# Mutational analysis of a minibinder against an NTP transferase domain-containing protein

## The starting interface

The starting design is a 65-residue minibinder that lays two helices against an NTP transferase domain-containing protein from an Acidimicrobiia bacterium. All structures and binding effects described here are computed and would need experimental confirmation.

Target sequence: MRTIGIITAGGSSSRMGTDKAEIEVEGVAMIDRIADTLLAHVDEVLVVGGNRPGSLVDHDEIQGPLAGLAAGLAAADGADAVFFSAVDHPFLQAETVRRLINRFEGSSAVVPVDREGIRQVLCAVYSPIWAEQAEFEGITLKGNVQSLIERLGYTPIEPREWEGWEEDGRSWFSVDSSTRLEDGLRRFGGR

Starting design: SRRERRRREFDNVLEQFRQMLESLLELYEEMEKKGNKQGLELIERAIKRPLSYYKRRFERILRSQ

Predicted structure:
């Protein structure tokens, strides 16, 4: 099974003076931490949006993270699975990536549900066969990633299951401020 | 038995395929009713990859021993 990791880095919003992808966590840029984690279990990593050389461009007719998913799925033609990751999840665990990929059966997305019941669609496995469905969802239906998986189907991974993977929610802990970074390092940092 | 497991797998995949086609048909009819030519073109493109996927799924089930 060929699997591609997609990191959605956001568009050129880095023109606000700070590129979040380049913020360092324990001495390594967030985007590099995530790429290294994904490469333990995926065959290739592609970046959508952001400022790194070779990055793909977000779909320009779609709003929000679905723009990155639609572009990433289209670029992953020929792969069997895509792991889709936000760039601000620097504590993503390789074991969680492996476990989510192992639950993928070829079509329905595999999506962890956090302890508050929120579907973590930016830390999840998708099928490349839905590339044009993602495009249709964003352009014509004005939907988002949540509405896409509701229409196309998904396998929820509940806390009872992922807590057995020694996952404590760190894989989808979003670092969107210096306060969140400090909190994340206190809770999940080290070694 | 193996024959029973193969039949259940085939039926499950067939139901997934039917649901996908029915969803696309409903969307197509809605776009047709609205006269949304871009939506129609997108839906017509959206069936190709799933068709190839389900074709391979059925072939694997029928060839499985």
């Amino acid at each position: 099974m060929r699997t591609i990791g997609i990191i959605t880095a956001g568009g050129s919003s880095s023109r606000m003076g700070t590129d979040k992808a380049e913020i360092e966590v324990e001495g390594v840029a967030m985007i590099d931490r995530i790429a290294d984690t994904l490469l333990a279990h995926v065959d290739e990593v592609l970046v959508v949006g952001g400022n790194r050389p070779g990055s793909l461009v977000d779909h320009d007719e779609i709003q929000g993270p679905l723009a990155g998913l639609a572009a990433g799925l289209a670029a992953a033609d020929g792969a069997d699975a895509v792991f889709f990751s936000a760039v601000d999840h620097p504590f993503l665990q390789a074991e969680t990536v492996r476990r989510l990929i192992n639950r993928f059966e070829g079509s329905s997305a595999v999506v962890p549900v956090d302890r508050e019941g929120i579907r973590q669609v930016l830390c999840a496995v998708y099928s490349p066969i839905w590339a044009e469905q993602a495009e249709f969802e964003g352009i014509t239906l004005k939907g988002n990633v949540q509405s896409l998986i509701e229409r196309l189907g998904y396998t929820p991974i509940e806390p009872r299951e992922w807590e057995g993977w020694e996952e404590d929610g760190r894989s989808w802990f979003s670092v969107d401020s210096s306060t969140r970074l400090e909190d994340g390092l206190r809770r999940f940092g080290g070694r | 038995s193996r024959r029973e497991r193969r039949r259940r797998e085939f039926d499950n995949v067939l139901e997934q395929f039917r649901q996908m086609l029915e969803s696309l048909l409903e969307l197509y009819e809605e776009m047709e009713k609205k006269g949304n030519k871009q939506g129609l073109e997108l839906i017509e493109r959206a069936i190709k990859r799933p068709l190839s996927y389900y074709k391979r799924r059925f072939e694997r089930i029928l060839r499985s021993q």

From binder helix 1, M20 rests on target W130, while L27 and M31 meet target F136. Helix 2 adds L42 and I43 around F136, and its A46 and P50 lie along the same target helix. Binder R45 and R49 form salt bridges with target acids, and Y53 covers a neighbouring loop.

Each candidate carries a pair of binder mutations and is compared with the current lead, initially the starting design. The lead is kept unless a replacement is stated.

## The serine loop and the acidic patch

S23P/Y53T alters a helix 1 serine that grazes target R151 and a helix 2 tyrosine that packs on target G106, S107 and I129. The variant seems, in prediction, to bind far less strongly than the current lead. No reliable pose emerges. Proline may disrupt helix 1, and threonine cannot cover the surface that an aromatic ring does.

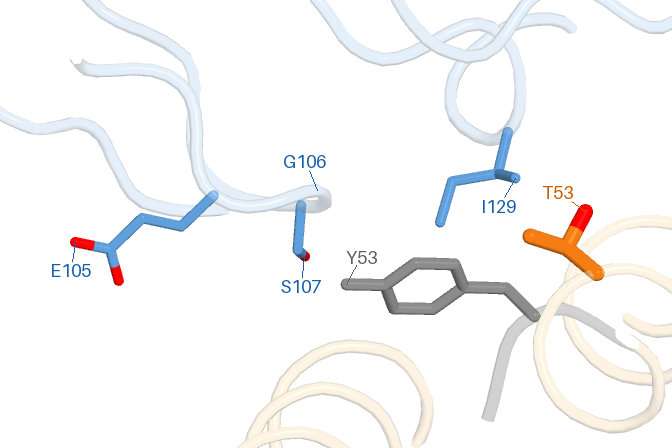
Y53T beside target G106, S107 and I129, with the old side chain gray, the new one orange and target residues blue. These views use one predicted model apiece and draw its polar contacts as dashes; the description keeps to bonds found in a majority of the models.

R49F/Y54Q replaces the arginine that pairs with target D77 and E132, along with a tyrosine that only brushes target S107. Its predicted effect is classed as strongly affinity-reducing. The binder cannot be placed with confidence, plausibly because phenylalanine offers the acids neither charge nor hydrogen bonds.

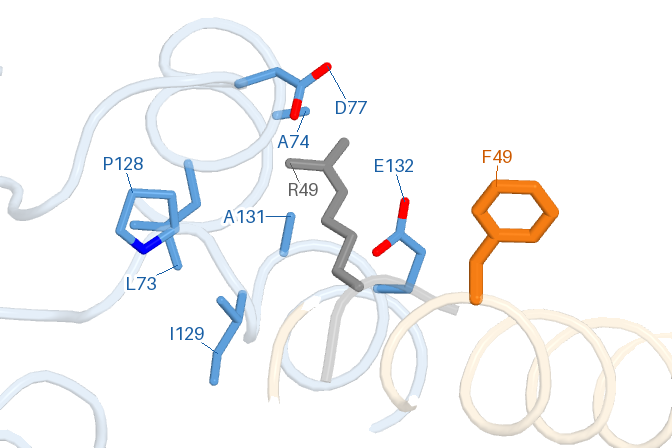
R49F near target D77, I129 and E132, with the variant laid onto the earlier design's pose.

R45I/R49Q changes that same arginine and R45, one helical turn away, which forms a salt bridge with target E135. With these mutations, the modelled binder grips the target far worse, and its position is uncertain. Glutamine can still donate hydrogen bonds, but both replacements are neutral, which suggests that this acidic surface needs positive charge.

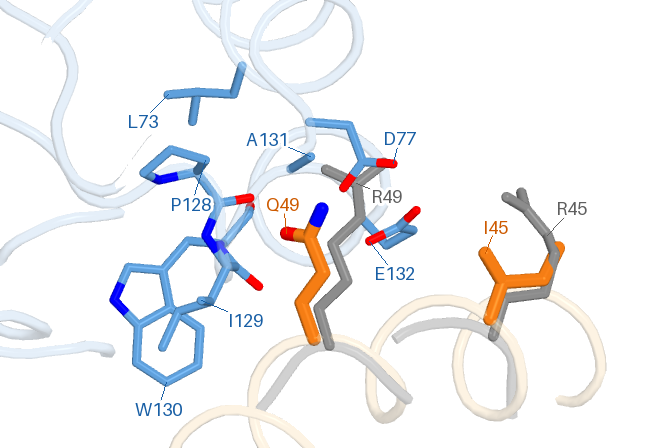
R49Q and R45I near target D77, I129 and E132, with the variant laid onto the earlier design's pose.

M31Y/Y53S exchanges the helix 1 methionine lying on target F136 and T140, and the tyrosine over target G106, S107 and I129. Applied to the lead, it is expected to yield a much looser binder. No dependable pose is found. Serine, like threonine, probably leaves the loop uncovered, although a rigid ring at position 31 could also fit poorly.

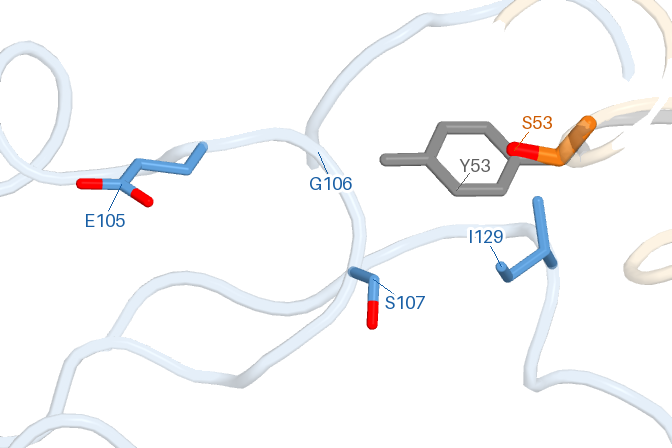
Y53S near target G106, S107 and I129, with the variant laid onto the earlier design's pose.

## The F136 patch and the length of helix 2

I43L/R57K involves an isoleucine that packs on target F136 and an arginine, late in helix 2, that just reaches target E105. Introduced into the lead, it produces a large predicted gain in binding and becomes the current lead. L43 stays on F136, K57 hydrogen-bonds to the E105 backbone, and binder Q38 gains a hydrogen bond to target E61. Leucine suits a helix better than isoleucine, and lysine may fit the backbone site better, but their contributions cannot be separated.

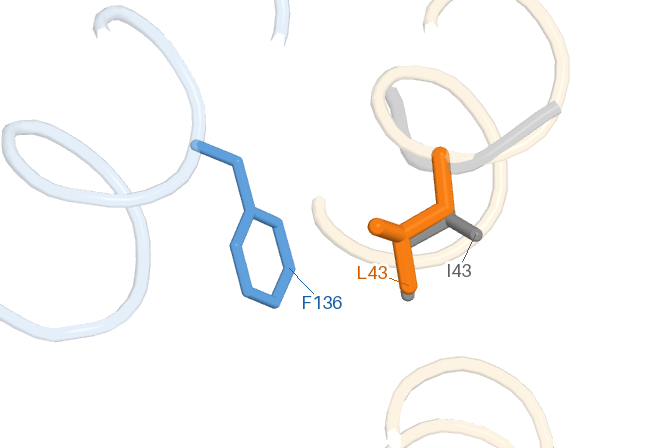
I43L beside target F136.

N36Q/L42F modifies a loop asparagine at the edge of target T140 and a helix 2 leucine now packed on target F136 and I139. With both in place, the binder is predicted to underperform the lead by a wide margin. Q36 remains peripheral, while F42 keeps F136 but loses I139. Binder L43 leaves F136, M31 leaves T140 and the Q38 bond disappears. Despite new packing on target E132 and Q133, the larger ring appears to unsettle its neighbours.

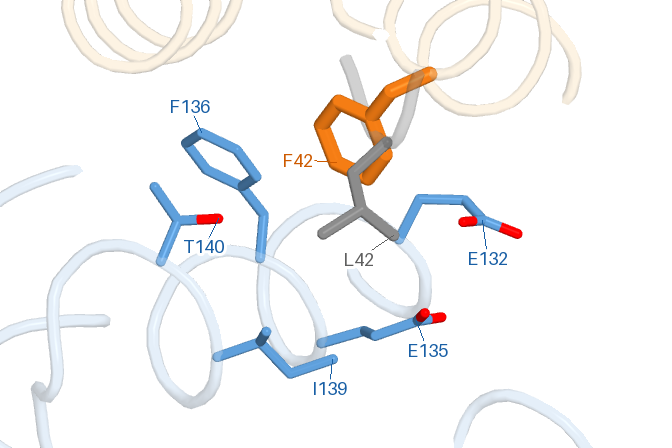
L42F among target E135, F136, I139 and T140.

R45Y/A46P replaces the arginine paired with target E135 and the adjacent alanine, which sits against target E132. This variant appears to bind far more weakly than the lead in the model. It has no credible pose. Tyrosine cannot form the salt bridge, and proline lacks the backbone hydrogen that would sustain helix 2 at this point.

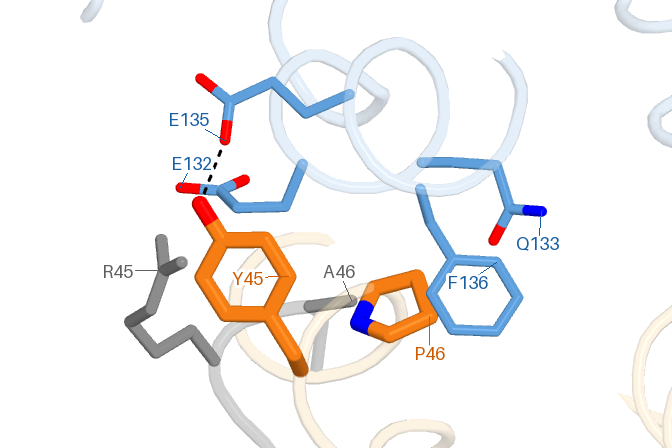
A46P and R45Y near target E132, Q133, E135 and F136.

R45G/Y54F again removes the partner of target E135 and takes the hydroxyl from the tyrosine skimming target S107. The computed effect is affinity-reducing. G45 scarcely reaches target E132, F54 has no stable contact, and the Q38 bond is lost, though binder Q16 gains one to S107. The missing salt bridge and glycine's low helix propensity are both plausible causes.

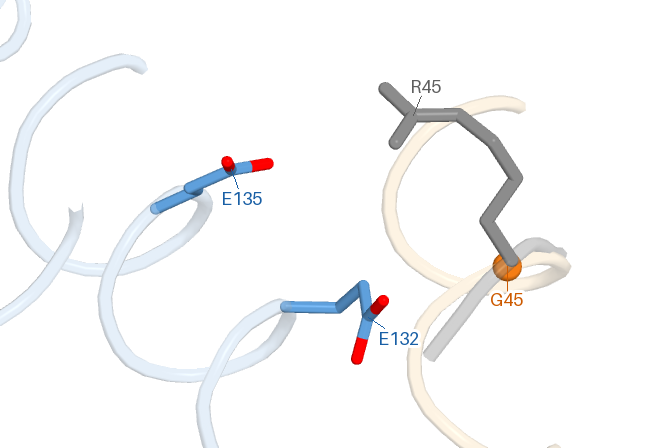
R45G near target E132 and E135.

## The acidic pocket and the W130 surface

R49V/Y54I alters the tyrosine bordering target S107 and the arginine at position 49. In the current lead, this arginine hydrogen-bonds to the backbone of target L73 and P128, packs on I129, A131 and E132, and forms a salt bridge with E132. The binder is predicted to hold the target far worse, and no convincing pose results. Valine is probably too short and nonpolar for this pocket, and both new residues are β-branched, which helices disfavor.

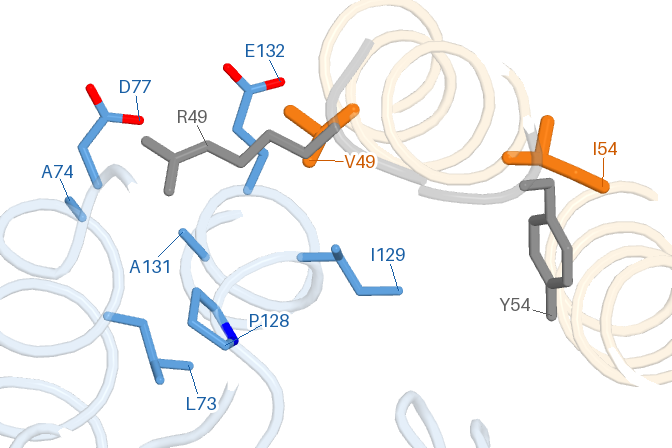
R49V and Y54I, with target L73, D77, P128 and E132.

N36T/R49Y changes the loop residue near target T140 and the same arginine bound to target E132. The pair yields a much looser predicted binder, again without a trustworthy placement. Tyrosine has length and a hydrogen-bond donor, but these apparently do not substitute for a flexible cation.

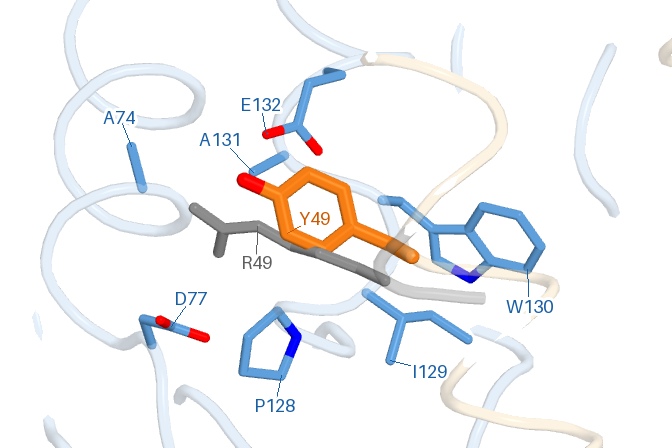
R49Y near target D77, P128 and E132, with the variant laid onto the earlier design's pose.

M20R/R49K substitutes the helix 1 methionine resting on target W130 and the arginine in the acidic pocket. It produces a computed gain in binding and becomes the current lead, retaining I43L/R57K. R20 still packs on W130 and adds hydrogen bonds to target S107, S108 and the L152 backbone. K49 gives up the backbone bonds but forms salt bridges with both D77 and E132. Binder Q16 bonds to S107, while the Q38 bond is lost. Arginine's hydrocarbon stem and polar tip seem suited to an aromatic residue bordered by serines, and lysine preserves the pocket's charge pairing, though neither mutation is tested alone.

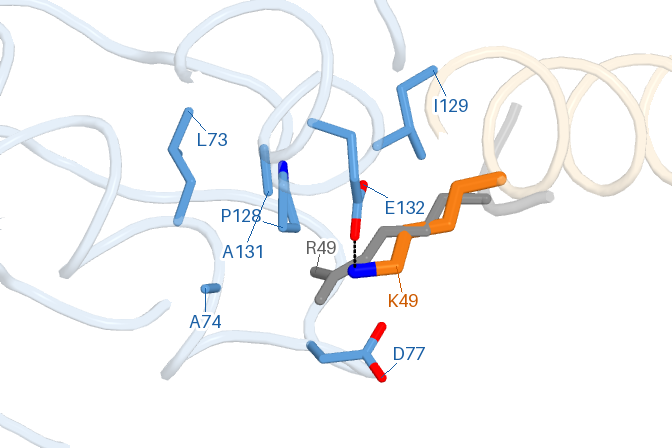
R49K among target L73, D77, P128, I129 and E132.

## The periphery and the rim of the F136 patch

V13A/L40M changes one residue in each helix, neither in steady contact with the target. With these in place, the binder is expected to roughly match the lead. Both positions remain off the interface, which probably explains the tolerance. A new hydrogen bond from binder Y53 to the target E105 backbone brings no evident benefit.

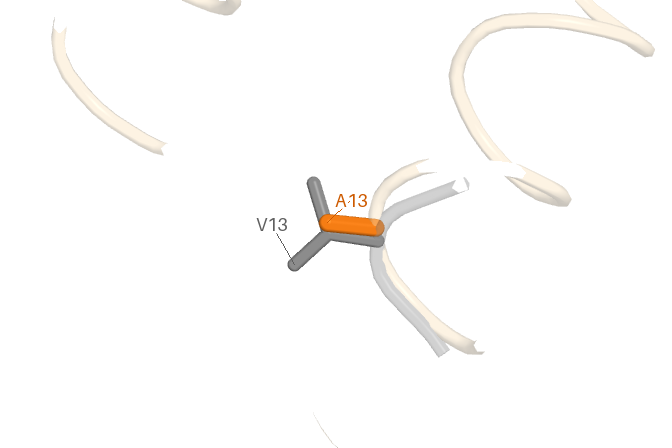
V13A, with no target residue close enough to be drawn.

L42I/P50V replaces the leucine on target F136 and I139 and the helix 2 proline on target W130. The prediction suggests that this variant binds about as strongly as the lead. I42 extends its packing to target E132 and E135, and the Q38 bond returns. However, V50 only grazes target Q133, binder R20 no longer packs on W130, and Q16 loses its bond to S107. These and other shifts may cancel out.

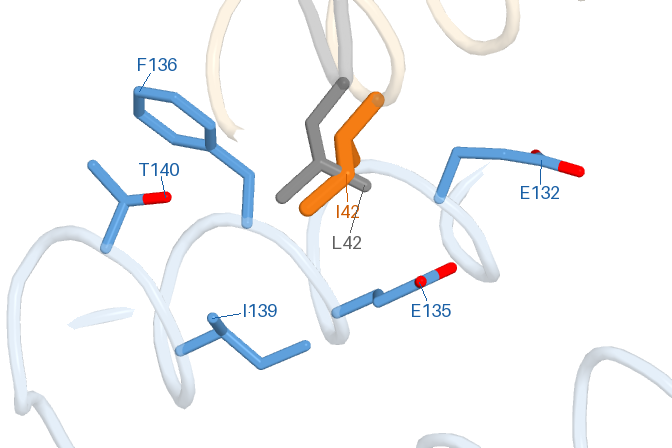
L42I with target E132, E135, F136 and I139.

L42I/L51E repeats the mutation at the F136 and I139 contact, now with a change to a helix 2 leucine that has no steady target contact. It is classed, computationally, as strongly affinity-reducing. I42 packs as in the previous candidate and E51 stays off the target, yet the pose shifts and binder R20 loses its bonds to target S107 and S108. Since L42I is tolerated alongside P50V, L51E is the likelier cause, perhaps because its charge disturbs packing between the binder's helices.

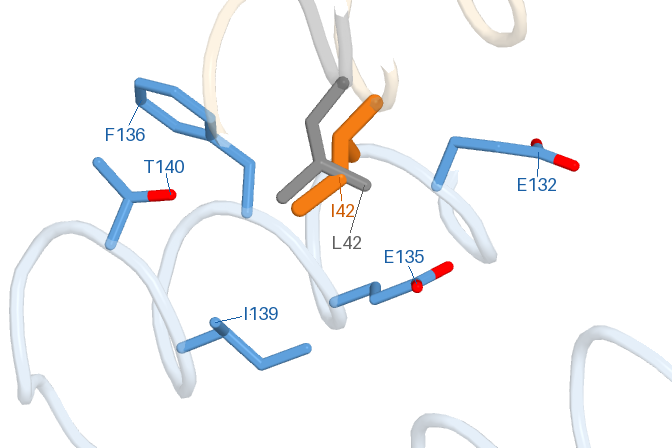
L42I near target E132, E135, F136 and I139.

## The central helix contact and the face of helix 1

R45H/A46I exchanges the arginine paired with target E135 and the alanine against target E132. The modelled grip on the target is far worse. H45 makes no lasting contact, while I46 spreads over target E132, Q133 and F136. Binder R20 trades its bonds to target S107 and S108 for contacts with R151 and L152. Added bulk at position 46 may displace the binder, compounding the loss of the salt bridge.

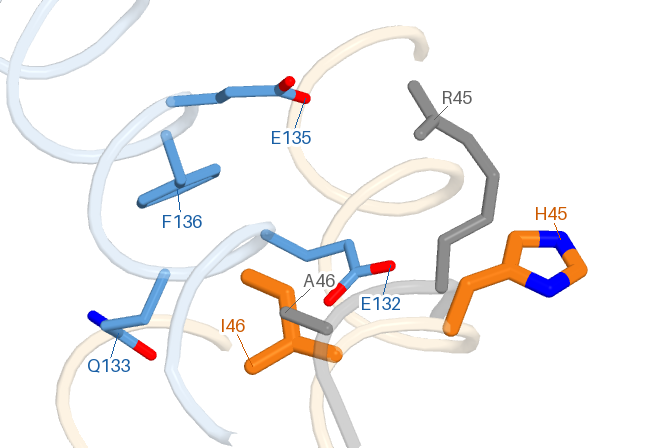
A46I and R45H near target E132, Q133, E135 and F136.

R20F/L42Q replaces the arginine linking target W130, S107, S108 and L152, and the leucine on target F136 and I139. Applied to the lead, it gives a much looser binder in the calculation. F20 keeps the W130 packing but none of the hydrogen bonds. Q42 stays on F136 and bonds to target T140, but loses I139. Each side chain seems mismatched, with a nonpolar ring beside the serines and a polar amide on the hydrophobic patch.

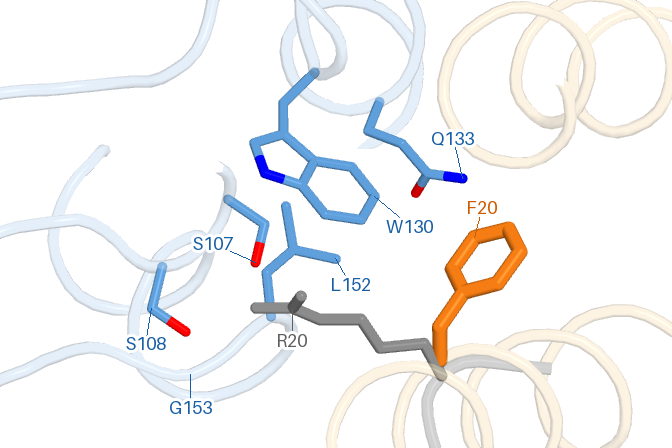
R20F among target S107, S108, W130 and L152.

L27H/M31R alters both helix 1 residues on target F136, of which L27 also touches target R151 and M31 touches T140. Their introduction produces a large predicted loss in binding, with no well-defined pose. Polar side chains probably cover F136 poorly, and the new arginine could be repelled by nearby R151.

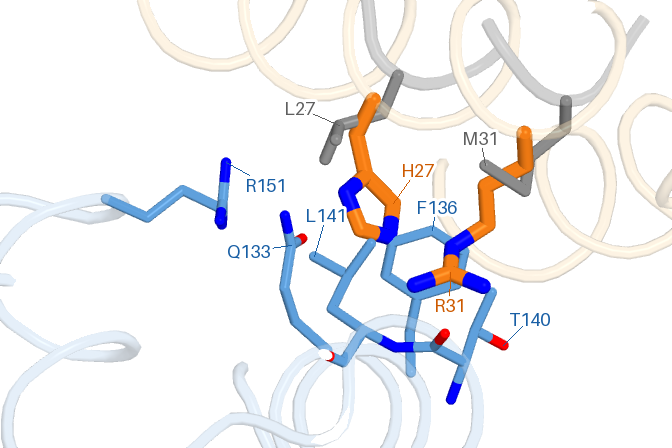
M31R and L27H near target F136, T140 and R151, with the variant laid onto the earlier design's pose.

L27M/K57R changes the leucine on target F136 and R151 and the lysine bonded to the target E105 backbone. With these mutations, the binder is predicted to underperform the lead. M27 keeps the same partners, whereas R57 loses the hydrogen bond and only brushes E105, as in the starting design. This is consistent with a preference for lysine at position 57, although methionine's greater flexibility may also carry a cost.

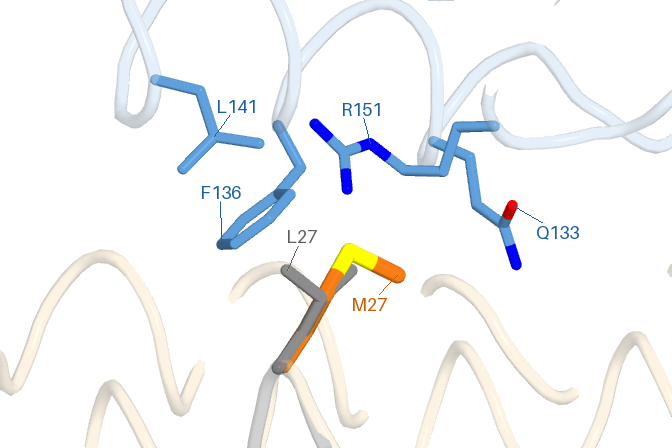
L27M beside target F136 and R151.

## What the target favors

The best design is M20R/I43L/R49K/R57K. It is predicted to bind far better than the starting design, and its interface is modelled with confidence.

Final design: SRRERRRREFDNVLEQFRQRLESLLELYEEMEKKGNKQGLELLERAIKKPLSYYKRKFERILRSQ

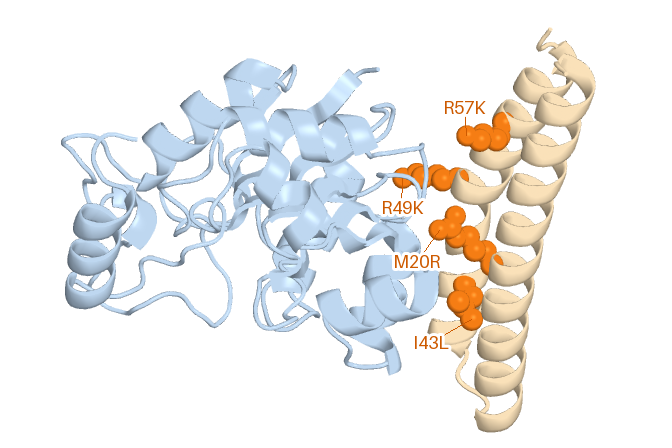
The whole final complex, with the target pale blue, the binder pale orange and side chains that differ from the start shown as orange spheres.

Because mutations come in pairs, preferences at single positions are inferences. Around target F136, the predictions favor medium-sized hydrophobic side chains at binder positions 27, 31, 42 and 43: leucine, methionine, leucine or isoleucine, and leucine, respectively. Candidates that bring aromatic or polar residues to this patch fare poorly.

The acidic surface calls for long cations, with lysine or arginine at binder position 49 for target D77 and E132, and arginine at 45 for E135. Between them, a small alanine is preferred at 46. Near the target's serine loop, the predictions favor arginine at binder position 20 to pack on W130 while bonding to S107 and S108, tyrosine at 53 to cover G106, S107 and I129, and lysine at 57 to reach the E105 backbone.

The predictions argue against neutral residues at 45 or 49, a small side chain at 53, new prolines within the helices, and an acid at 51, even though that position lies off the interface. Extra contacts alone do not ensure better predicted binding, particularly when they come at the expense of the hydrogen bonds from binder R20 to the target's serines.